Interviewer: The target is an N-acetyltransferase from Lachnospiraceae: MENYFIRGGQIGLRSIREDDREAFFCWHDDSSIREKIGGIFPFCENTFKAICQSYNELNPPNIWFAVCDGDKLIGIAGLHSIKYIQRNAEVAILIGEKKDRHKGKGSLILKLVEEYAFGTLSLHRLYAYVYGNNVCAQHFFEKCFWEHEGTMKDASFWNHRFRDIEIWAKVNTEDTLIS

The starting antibody Fv is: VH: QVQLVQSGAEVKKPGSSVKVSCKASGGISVFDKIGWVRQAPGQGLEWVGSVNIVFNIPNYARKFQGRVTITADKSSNIAYMELTSLRFEDTAVYYCARVRGLRLDDSDNYPRGAMDVWGQGTTVTVSS VL: QSALTQPPSASGSPGQSVTISCTGTYNDIKNYNFVSWYQQHAGKVPKLMIFEVSKRPSGVPDRFSGSKSGNTASLTVSGLQAEDEADYYCSSADKYFTKFVFGGGTKLTVL

Backbone model:
Amino acid sequence: MENYFIRGGQIGLRSIREDDREAFFCWHDDSSIREKIGGIFPFCENTFKAICQSYNELNPPNIWFAVCDGDKLIGIAGLHSIKYIQRNAEVAILIGEKKDRHKGKGSLILKLVEEYAFGTLSLHRLYAYVYGNNVCAQHFFEKCFWEHEGTMKDASFWNHRFRDIEIWAKVNTEDTLIS
Amino acid sequence: QVQLVQSGAEVKKPGSSVKVSCKASGGISVFDKIGWVRQAPGQGLEWVGSVNIVFNIPNYARKFQGRVTITADKSSNIAYMELTSLRFEDTAVYYCARVRGLRLDDSDNYPRGAMDVWGQGTTVTVSS
Amino acid sequence: QSALTQPPSASGSPGQSVTISCTGTYNDIKNYNFVSWYQQHAGKVPKLMIFEVSKRPSGVPDRFSGSKSGNTASLTVSGLQAEDEADYYCSSADKYFTKFVFGGGTKLTVL
């Protein structure tokens, strides 16, 4: 129960466990969640099993955490497309229940993911792809001191429409290997 | 309980390279790093760099960037520091140390951001 | 070389208190709380005395204390004893432990 990798206040990031399965699949069946996140989260059976074993792998391509408020599971967060030589990764955060969103928890979760990525993994760069019409997510990254790097025009097709993808990133400027 | 055991002393010529090893007897978590610190005769401690032994991703002090390579082998629990293009001023004792990682634990027994276990040191002498 | 400035020497008589300063930049000391202090006796490996500005690892006597104010961290040794004669180094790290720097060291003499 106290096997958190990282904690900040009441928010903790821990290993994903078998008993998280039902909540994750329930969130997958929620159409409002699927619309926002696409297919990047690990909601299939084979992916779920692989995640439970990934903490023992050498250089896993994805690292996912269960997000808890106190002892209550509220979401999933992590890194995917991890490039160990290039030292970058894509960040993903999901707060599964609407009642838990918009209460400053997302910023704290992102801070913990940043601390893990930059501090534990020694990555240099984190990035996120945000749909152009998702103004809330873009404001969230800006408030968290992420930098808008550009727009990929019509890079996504969803709900019978093309959407821009906005590139948001954060670079660890304390890293001595920067130019 | 953790011990860091380093390779033996080295005598090297200017322009050559040296590779020092540091074997941990366990007790290195995914949050911890192996740091490298050197001390020239009569001088202070100087940070060289570190590596996360599990992920093998290094960080280097700016002074050594381009001349140092720090690596790790998770399966053997050994970290390595290689310094190239050796100069007379690289003569020093080279220490490895366990750097306690970024872990949100308020216990006084988990010294985050500090080097709580040190190897015995490896003397590297650069002479012609 | 070092980004942290320490006095090269300090001294005190047995039973007195001695304070050793460690001055850095905003990002070295004021902005983050990852200042550590190491004791090194002649011919020995360094020993961790203080971490996170003011915390003591197990086995370090409570007469060793740490603090900071602005860009300056301080190590105070109260009730000075003969075995406290050693070199003392401060260090700092950023919040991600990407960058570590040491002070130049202070030779503490017990008179």
């Amino acid at each position: 129960m106290e096997n958190y990798f990282i904690r900040g206040g009441q928010i903790g990031l821990r290993s994903i466990r078998e008993d998280d399965r039902e909540a994750f699949f329930c969130w997958h069946d929620d159409s409002s969640i699927r619309e926002k996140i696409g297919g990047i989260f690990p909601f299939c059976e084979n992916t779920f099993k692989a995640i439970c074993q990934s903490y023992n792998e050498l250089n896993p391509p994805n690292i996912w955490f269960a997000v808890c408020d106190g002892d209550k599971l509220i979401g999933i967060a992590g890194l995917h497309s991890i490039k160990y030589i290039q030292r970058n990764a894509e960040v993903a955060i999901l707060i599964g229940e609407k009642k838990d969103r918009h209460k400053g928890k997302g910023s704290l979760i992102l801070k913990l993911v940043e601390e893990y990525a930059f501090g534990t993994l020694s990555l240099h760069r984190l990035y996120a792809y945000v749909y152009g019409n998702n103004v809330c997510a873009q404001h969230f990254f800006e408030k968290c001191f992420w930098e808008h790097e550009g727009t990929m025009k019509d890079a996504s097709f969803w709900n019978h429409r093309f959407r821009d993808i906005e590139i948001w990133a954060k670079v660890n400027t304390e890293d001595t290997l920067i130019s | 309980q953790v011990q860091l055991v380093q390779s033996g002393a080295e005598v090297k010529k200017p322009g050559s390279s040296v590779k020092v090893s540091c074997k941990a007897s366990g007790g290195i978590s995914v949050f911890d790093k192996i740091g490298w610190v050197r001390q020239a005769p009569g001088q202070g401690l100087e940070w060289v760099g570190s590596v996360n032994i599990v992920f093998n991703i290094p960080n280097y002090a700016r002074k050594f960037q381009g001349r140092v390579t720090i690596t790790a082998d998770k399966s053997s629990n050994i970290a390595y520091m290689e310094l190239t293009s050796l100069r007379f001023e690289d003569t020093a004792v080279y220490y490895c140390a366990r750097v306690r990682g970024l872990r949100l634990d308020d216990s006084d027994n988990y010294p985050r951001g500090a080097m709580d276990v040190w190897g015995q040191g490896t003397t590297v002498t650069v002479s012609s | 070389q070092s980004a942290l400035t320490q006095p090269p020497s300090a001294s005190g008589s047995p039973g007195q208190s001695v304070t050793i300063s460690c001055t850095g930049t905003y990002n070295d000391i004021k902005n983050y709380n990852f200042v550590s202090w190491y004791q090194q006796h002649a011919g020995k490996v360094p020993k961790l005395m203080i971490f996170e500005v003011s915390k003591r690892p197990s086995g370090v006597p409570d007469r060793f204390s740490g603090s900071k104010s602005g860009n300056t961290a301080s190590l105070t040794v109260s009730g000075l004893q003969a075995e406290d004669e050693a070199d003392y180094y401060c260090s700092s790290a950023d919040k991600y432990f990407t960058k570590f720097v040491f002070g130049g060291g202070t030779k503490l003499t017990v008179l």

Where does it sit?

Designer: The heavy chain covers a target helix around E115 to L121, plus nearby I6, Y84, R87 and S122. Light CDR3 reaches from that helix to target N172, E174 and D175. Numbering runs sequentially along each chain, not by an antibody scheme. All structures and outcomes here are computed predictions that no measurement has verified.

Interviewer: What comes of heavy N59T with heavy D106S?

Designer: The pair is predicted to be beneficial and becomes the baseline. Heavy N59 hydrogen-bonds to target S122, whereas threonine only grazes S122 and R87, so that bond appears dispensable. Heavy 106 has no steady contact as either residue. The contacts don't explain the gain.

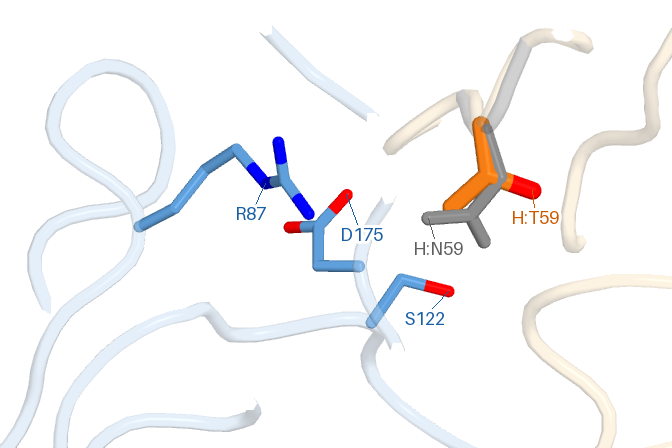
Heavy N59T near target R87, S122 and D175, with the old side chain gray, the new one orange and target residues blue. Dashes in these pictures mark polar contacts in a single prediction; the discussion ignores those that don't recur across predictions.

Interviewer: And light Y32F with light D94M?

Designer: This design is predicted to be strongly deleterious. Removing the hydroxyl of light Y32 removes its hydrogen bond to target E174. Light D94 lies against that same glutamate, like charge beside like, while methionine meets target I178 instead. Light K95 and K99 gain contacts with target E174 and D175, and light T98 leaves D175. Losing a polar partner for E174 may outweigh the relieved repulsion, though neither substitution is tested alone.

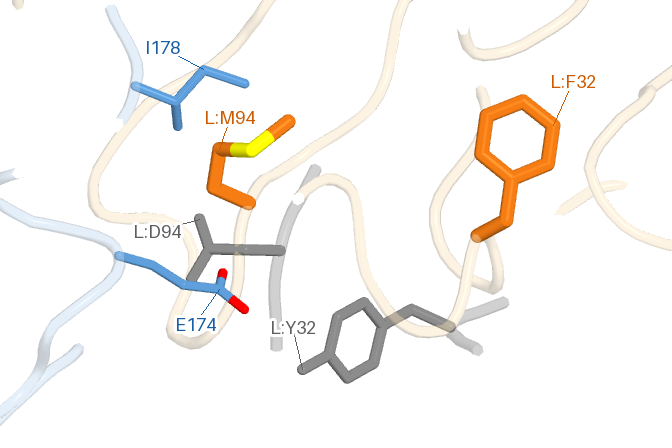
Light D94M and Y32F with target E174 and I178.

Interviewer: What about heavy I57N?

Designer: It is predicted to be deleterious. The isoleucine rests against target Y84, R87 and S122. Asparagine keeps S122 and hydrogen-bonds to the backbone of target L121, but gives up the other two. Light T98 also loses its bond to target N172 and its contact with D175. A new hydrogen bond apparently cannot replace that nonpolar coverage.

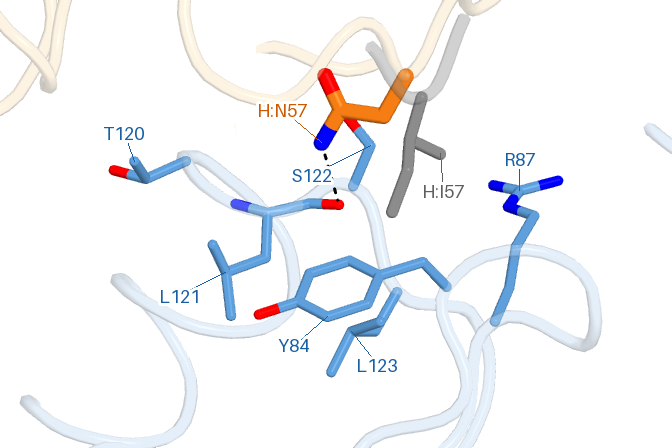
Heavy I57N among target Y84, R87, L121 and S122.

Interviewer: How do heavy P58R and heavy L102D fare?

Designer: Together they are predicted to be strongly deleterious, and the antibody has no reliable placement, so there are no new contacts to read. In the baseline, heavy L102 lies against target E115 and heavy P58 skims target R87. Each substitution could put like charges together, and either might be responsible.

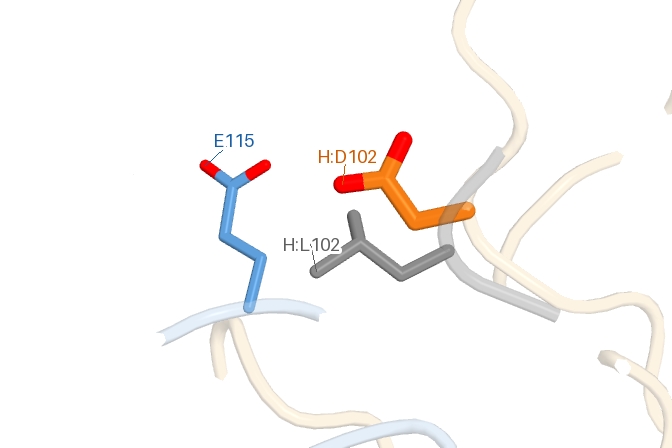
Heavy L102D, overlaid on the baseline pose, beside target E115.

Interviewer: Heavy F31Y with light D94L?

Designer: That combination is predicted to be strongly deleterious, leaving the pose uncertain. Heavy F31, in CDR1, nestles among target F5, I6, Y116 and T120, a largely nonpolar patch where a hydroxyl may be hard to accommodate. Leucine at light 94, meanwhile, offers target E174 no side-chain hydrogen bond. The two effects can't be separated.

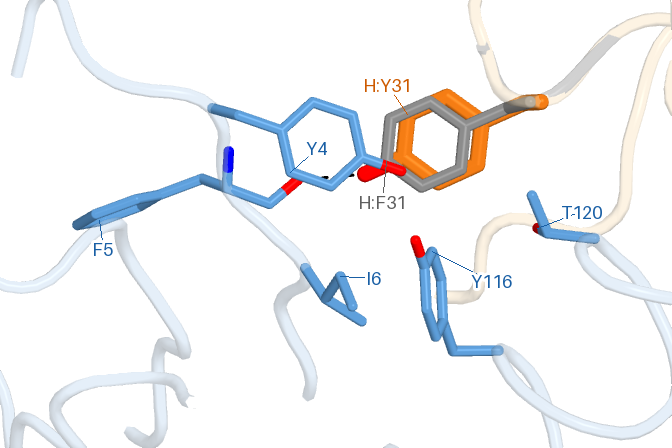
Heavy F31Y near target F5, I6, Y116 and T120.

Interviewer: What happens with heavy K33Y and heavy P58W?

Designer: They are predicted to be strongly deleterious, with no dependable arrangement of the complex. Heavy K33 hydrogen-bonds to target S122 and the backbone of G119, near the end of the helix. Tyrosine probably can't reproduce that geometry, and tryptophan adds considerable bulk where proline scarcely reaches target R87.

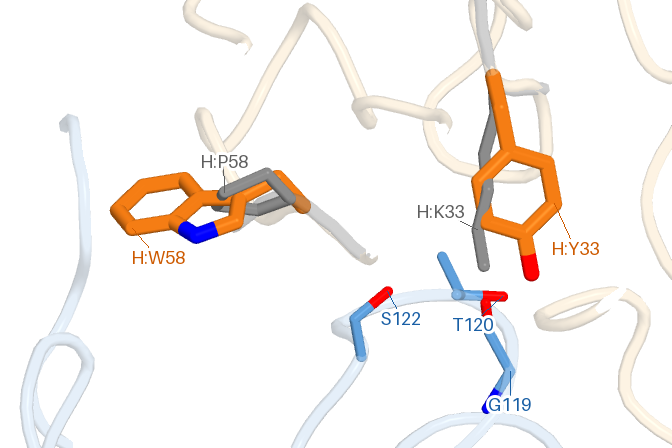
Heavy K33Y and P58W, overlaid on the baseline pose, with target G119, T120 and S122.

Interviewer: And light Y96V?

Designer: On its own, it is predicted to be strongly deleterious. The tyrosine spans target E115, F118 and N172, linking the helix to the neighboring stretch. With valine no convincing pose emerges, which suggests that a short branched side chain can't replace the ring's reach and broad face.

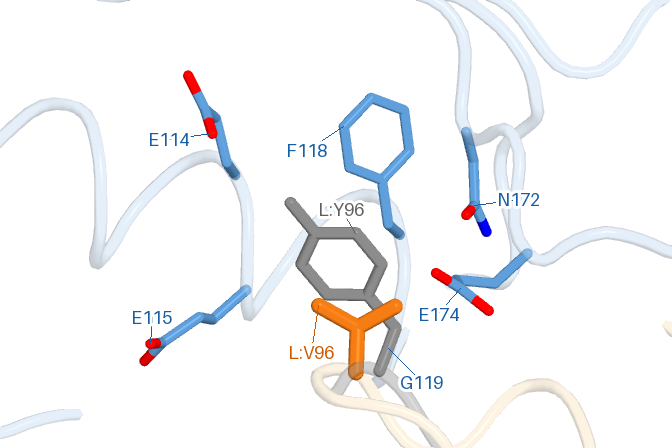
Light Y96V, overlaid on the baseline pose, near target E115, F118 and N172.

Interviewer: What does heavy F55L do?

Designer: This substitution is also predicted to be strongly deleterious. Heavy F55, in CDR2, sits against target Y84 and L121. Leucine is hydrophobic too, yet the placement becomes unreliable, so the site seems to need the ring's size or flat shape.

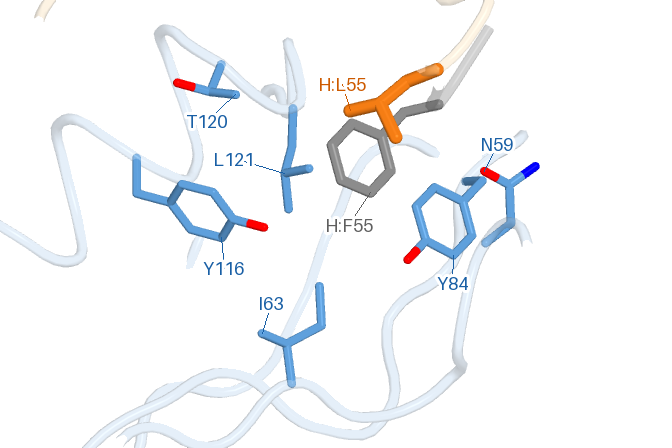
Heavy F55L near target Y84, T120 and L121.

Interviewer: How about heavy K33R with heavy L102I?

Designer: Conservative as they look, they are predicted to be strongly deleterious, and the pose is unresolved. Arginine keeps the charge, but its wider tip may not fit lysine's bonds to target G119 and S122. Isoleucine branches closer to the backbone than leucine and may meet target E115 differently. Either could account for the result.

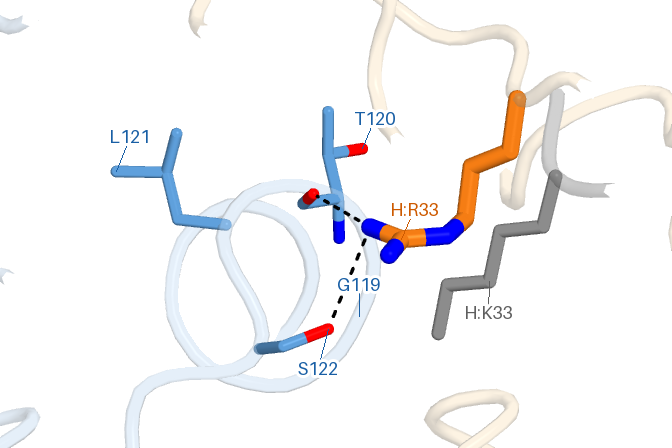
Heavy K33R beside target G119, T120, L121 and S122.

Interviewer: And heavy D108P with light D94T?

Designer: This design is predicted to be beneficial, and both substitutions enter the baseline. Threonine at light 94 stays against target E174 but replaces a repelling charge with a hydrogen bond, which methionine and leucine side chains cannot offer. The backbone of light K95 now bonds to E174 too. Heavy 108 has no steady contact before or after, though proline might stiffen CDR3. The threonine is the more visible explanation, but its share isn't isolated.

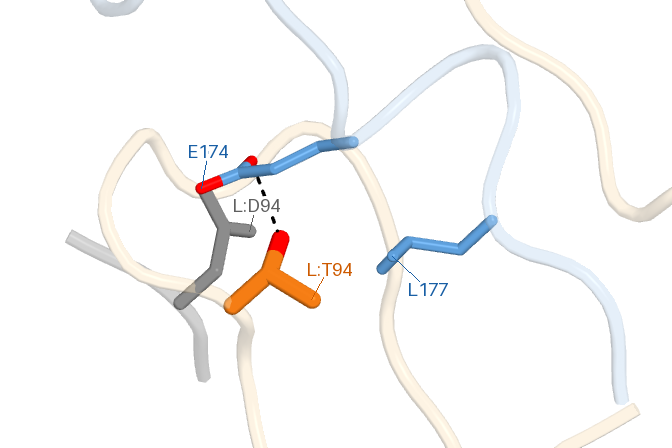
Light D94T with target E174 and L177.

Interviewer: What follows from heavy F31M and light Y96S?

Designer: The pairing is predicted to be strongly deleterious and gives no trustworthy pose. Two rings go at once: heavy F31 from target I6, Y116 and T120, and light Y96 from target E115, F118 and E174, the last of which its backbone also bonds to in this baseline. Given the valine result, shrinking light 96 could be enough.

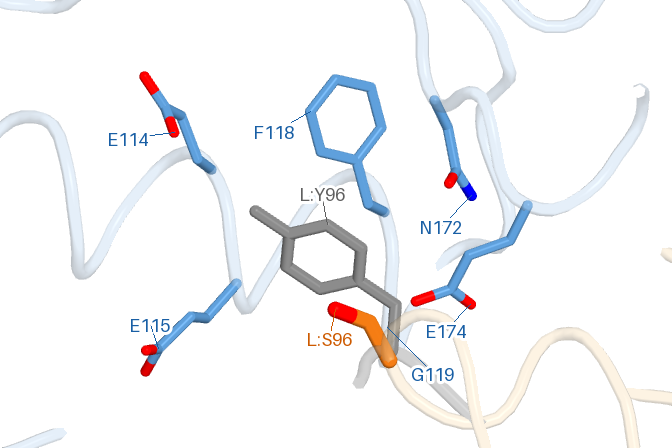
Light Y96S, overlaid on the baseline pose, near target E115, F118 and E174.

Interviewer: Light Y96K with light F97T?

Designer: These are predicted to be strongly deleterious, and the antibody's position is again in doubt. Lysine might seem suited to target E115 and E174, but it has no aromatic face for F118. Light F97 only brushes target E174, although replacing it could alter the loop.

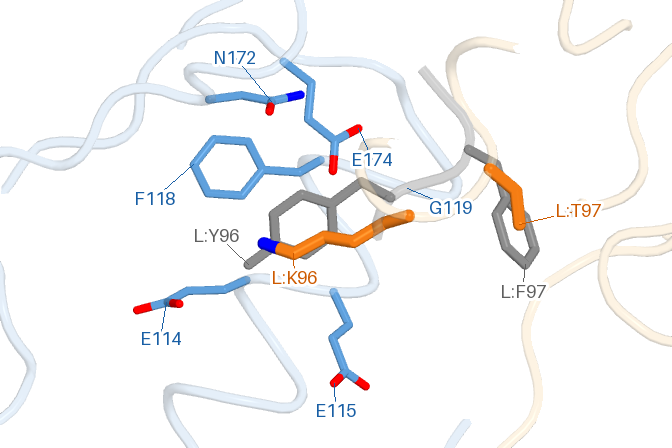
Light Y96K and F97T, overlaid on the baseline pose, with target E115, F118 and E174.

Interviewer: What about heavy V54Q and heavy F55E?

Designer: The design is predicted to be strongly deleterious, with no settled pose. Heavy V54 has only glancing contact with target L58 and N59, whereas heavy F55 now lies against target Y84, T120 and L121. Putting a charge into that mostly nonpolar patch is the likelier cause.

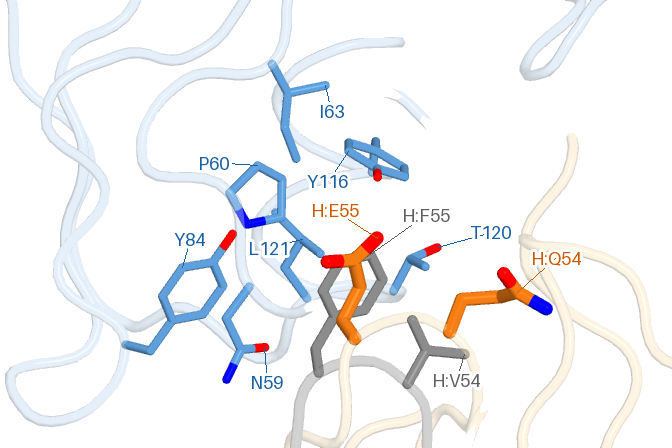
Heavy F55E and V54Q near target N59, Y84, T120 and L121.

Interviewer: And heavy F55Y with heavy D105L?

Designer: They are predicted to be strongly deleterious, and no credible placement results. Tyrosine keeps the ring but brings a hydroxyl toward target Y84, T120 and L121. Heavy D105 lies against target R7, so leucine may also forfeit a favorable charge pairing. The blame can't be divided.

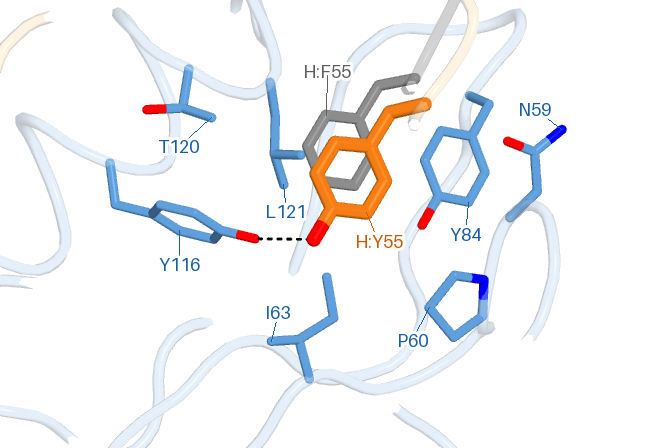
Heavy F55Y beside target Y84, T120 and L121.

Interviewer: How do heavy F31N and heavy L104S turn out?

Designer: The two are predicted to be strongly deleterious, leaving the complex poorly defined. Heavy F31 covers target I6, Y116 and T120, and heavy L104 touches target L112. Both become smaller and polar, which plausibly strips away hydrophobic contact.

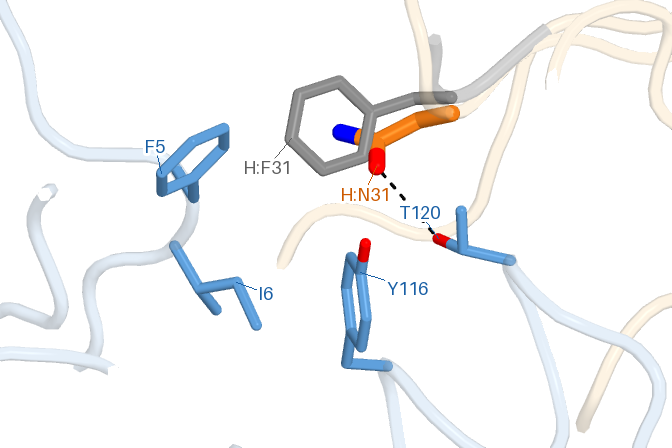
Heavy F31N near target F5, I6, Y116 and T120.

Interviewer: What about heavy V54F?

Designer: It is predicted to be beneficial and is carried forward. Valine grazes target L58 and N59, and phenylalanine grazes only N59. Far away, light T94 gains contact with target L177. The local contacts don't explain the improvement, so the effect may be indirect.

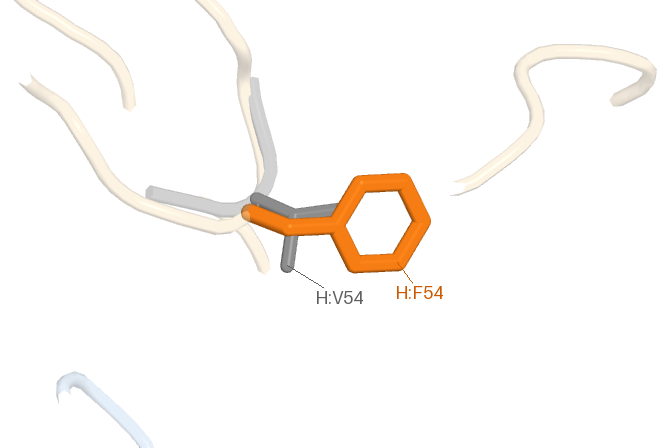
Heavy V54F, with no target residue close enough to be drawn.

Interviewer: Which design is best overall?

Designer: That one, carrying heavy V54F, N59T, D106S and D108P with light D94T: VH: QVQLVQSGAEVKKPGSSVKVSCKASGGISVFDKIGWVRQAPGQGLEWVGSVNIFFNIPTYARKFQGRVTITADKSSNIAYMELTSLRFEDTAVYYCARVRGLRLDSSPNYPRGAMDVWGQGTTVTVSS VL: QSALTQPPSASGSPGQSVTISCTGTYNDIKNYNFVSWYQQHAGKVPKLMIFEVSKRPSGVPDRFSGSKSGNTASLTVSGLQAEDEADYYCSSATKYFTKFVFGGGTKLTVL

It is predicted to be far better than the start, though its modelled interface is only moderately certain.

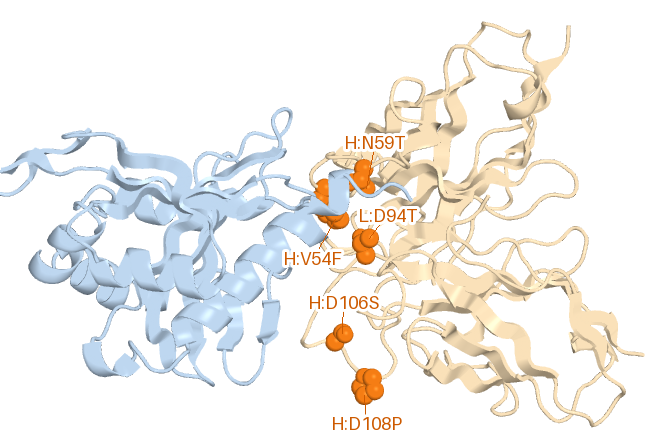
The final complex, target pale blue and binder pale orange, with side chains that differ from the start as orange spheres.

Interviewer: So what does this target want from a binder?

Designer: The predictions favor phenylalanine at heavy 55 and isoleucine at heavy 57 over target Y84 and L121, and tyrosine at light 96 across target E115 and F118. Single substitutions support all three.

With weaker evidence, from paired changes, they favor phenylalanine at heavy 31 against target I6 and Y116, lysine at heavy 33 for target G119 and S122, and leucines at heavy 102 and 104 along the helix. Target E174 appears to suit hydrogen-bond donors, such as threonine at light 94.

They disfavor shrinking the central rings, adding polar groups to the nonpolar patches and placing acids beside the target's glutamates. The gains come from positions around that core, with the core itself left intact.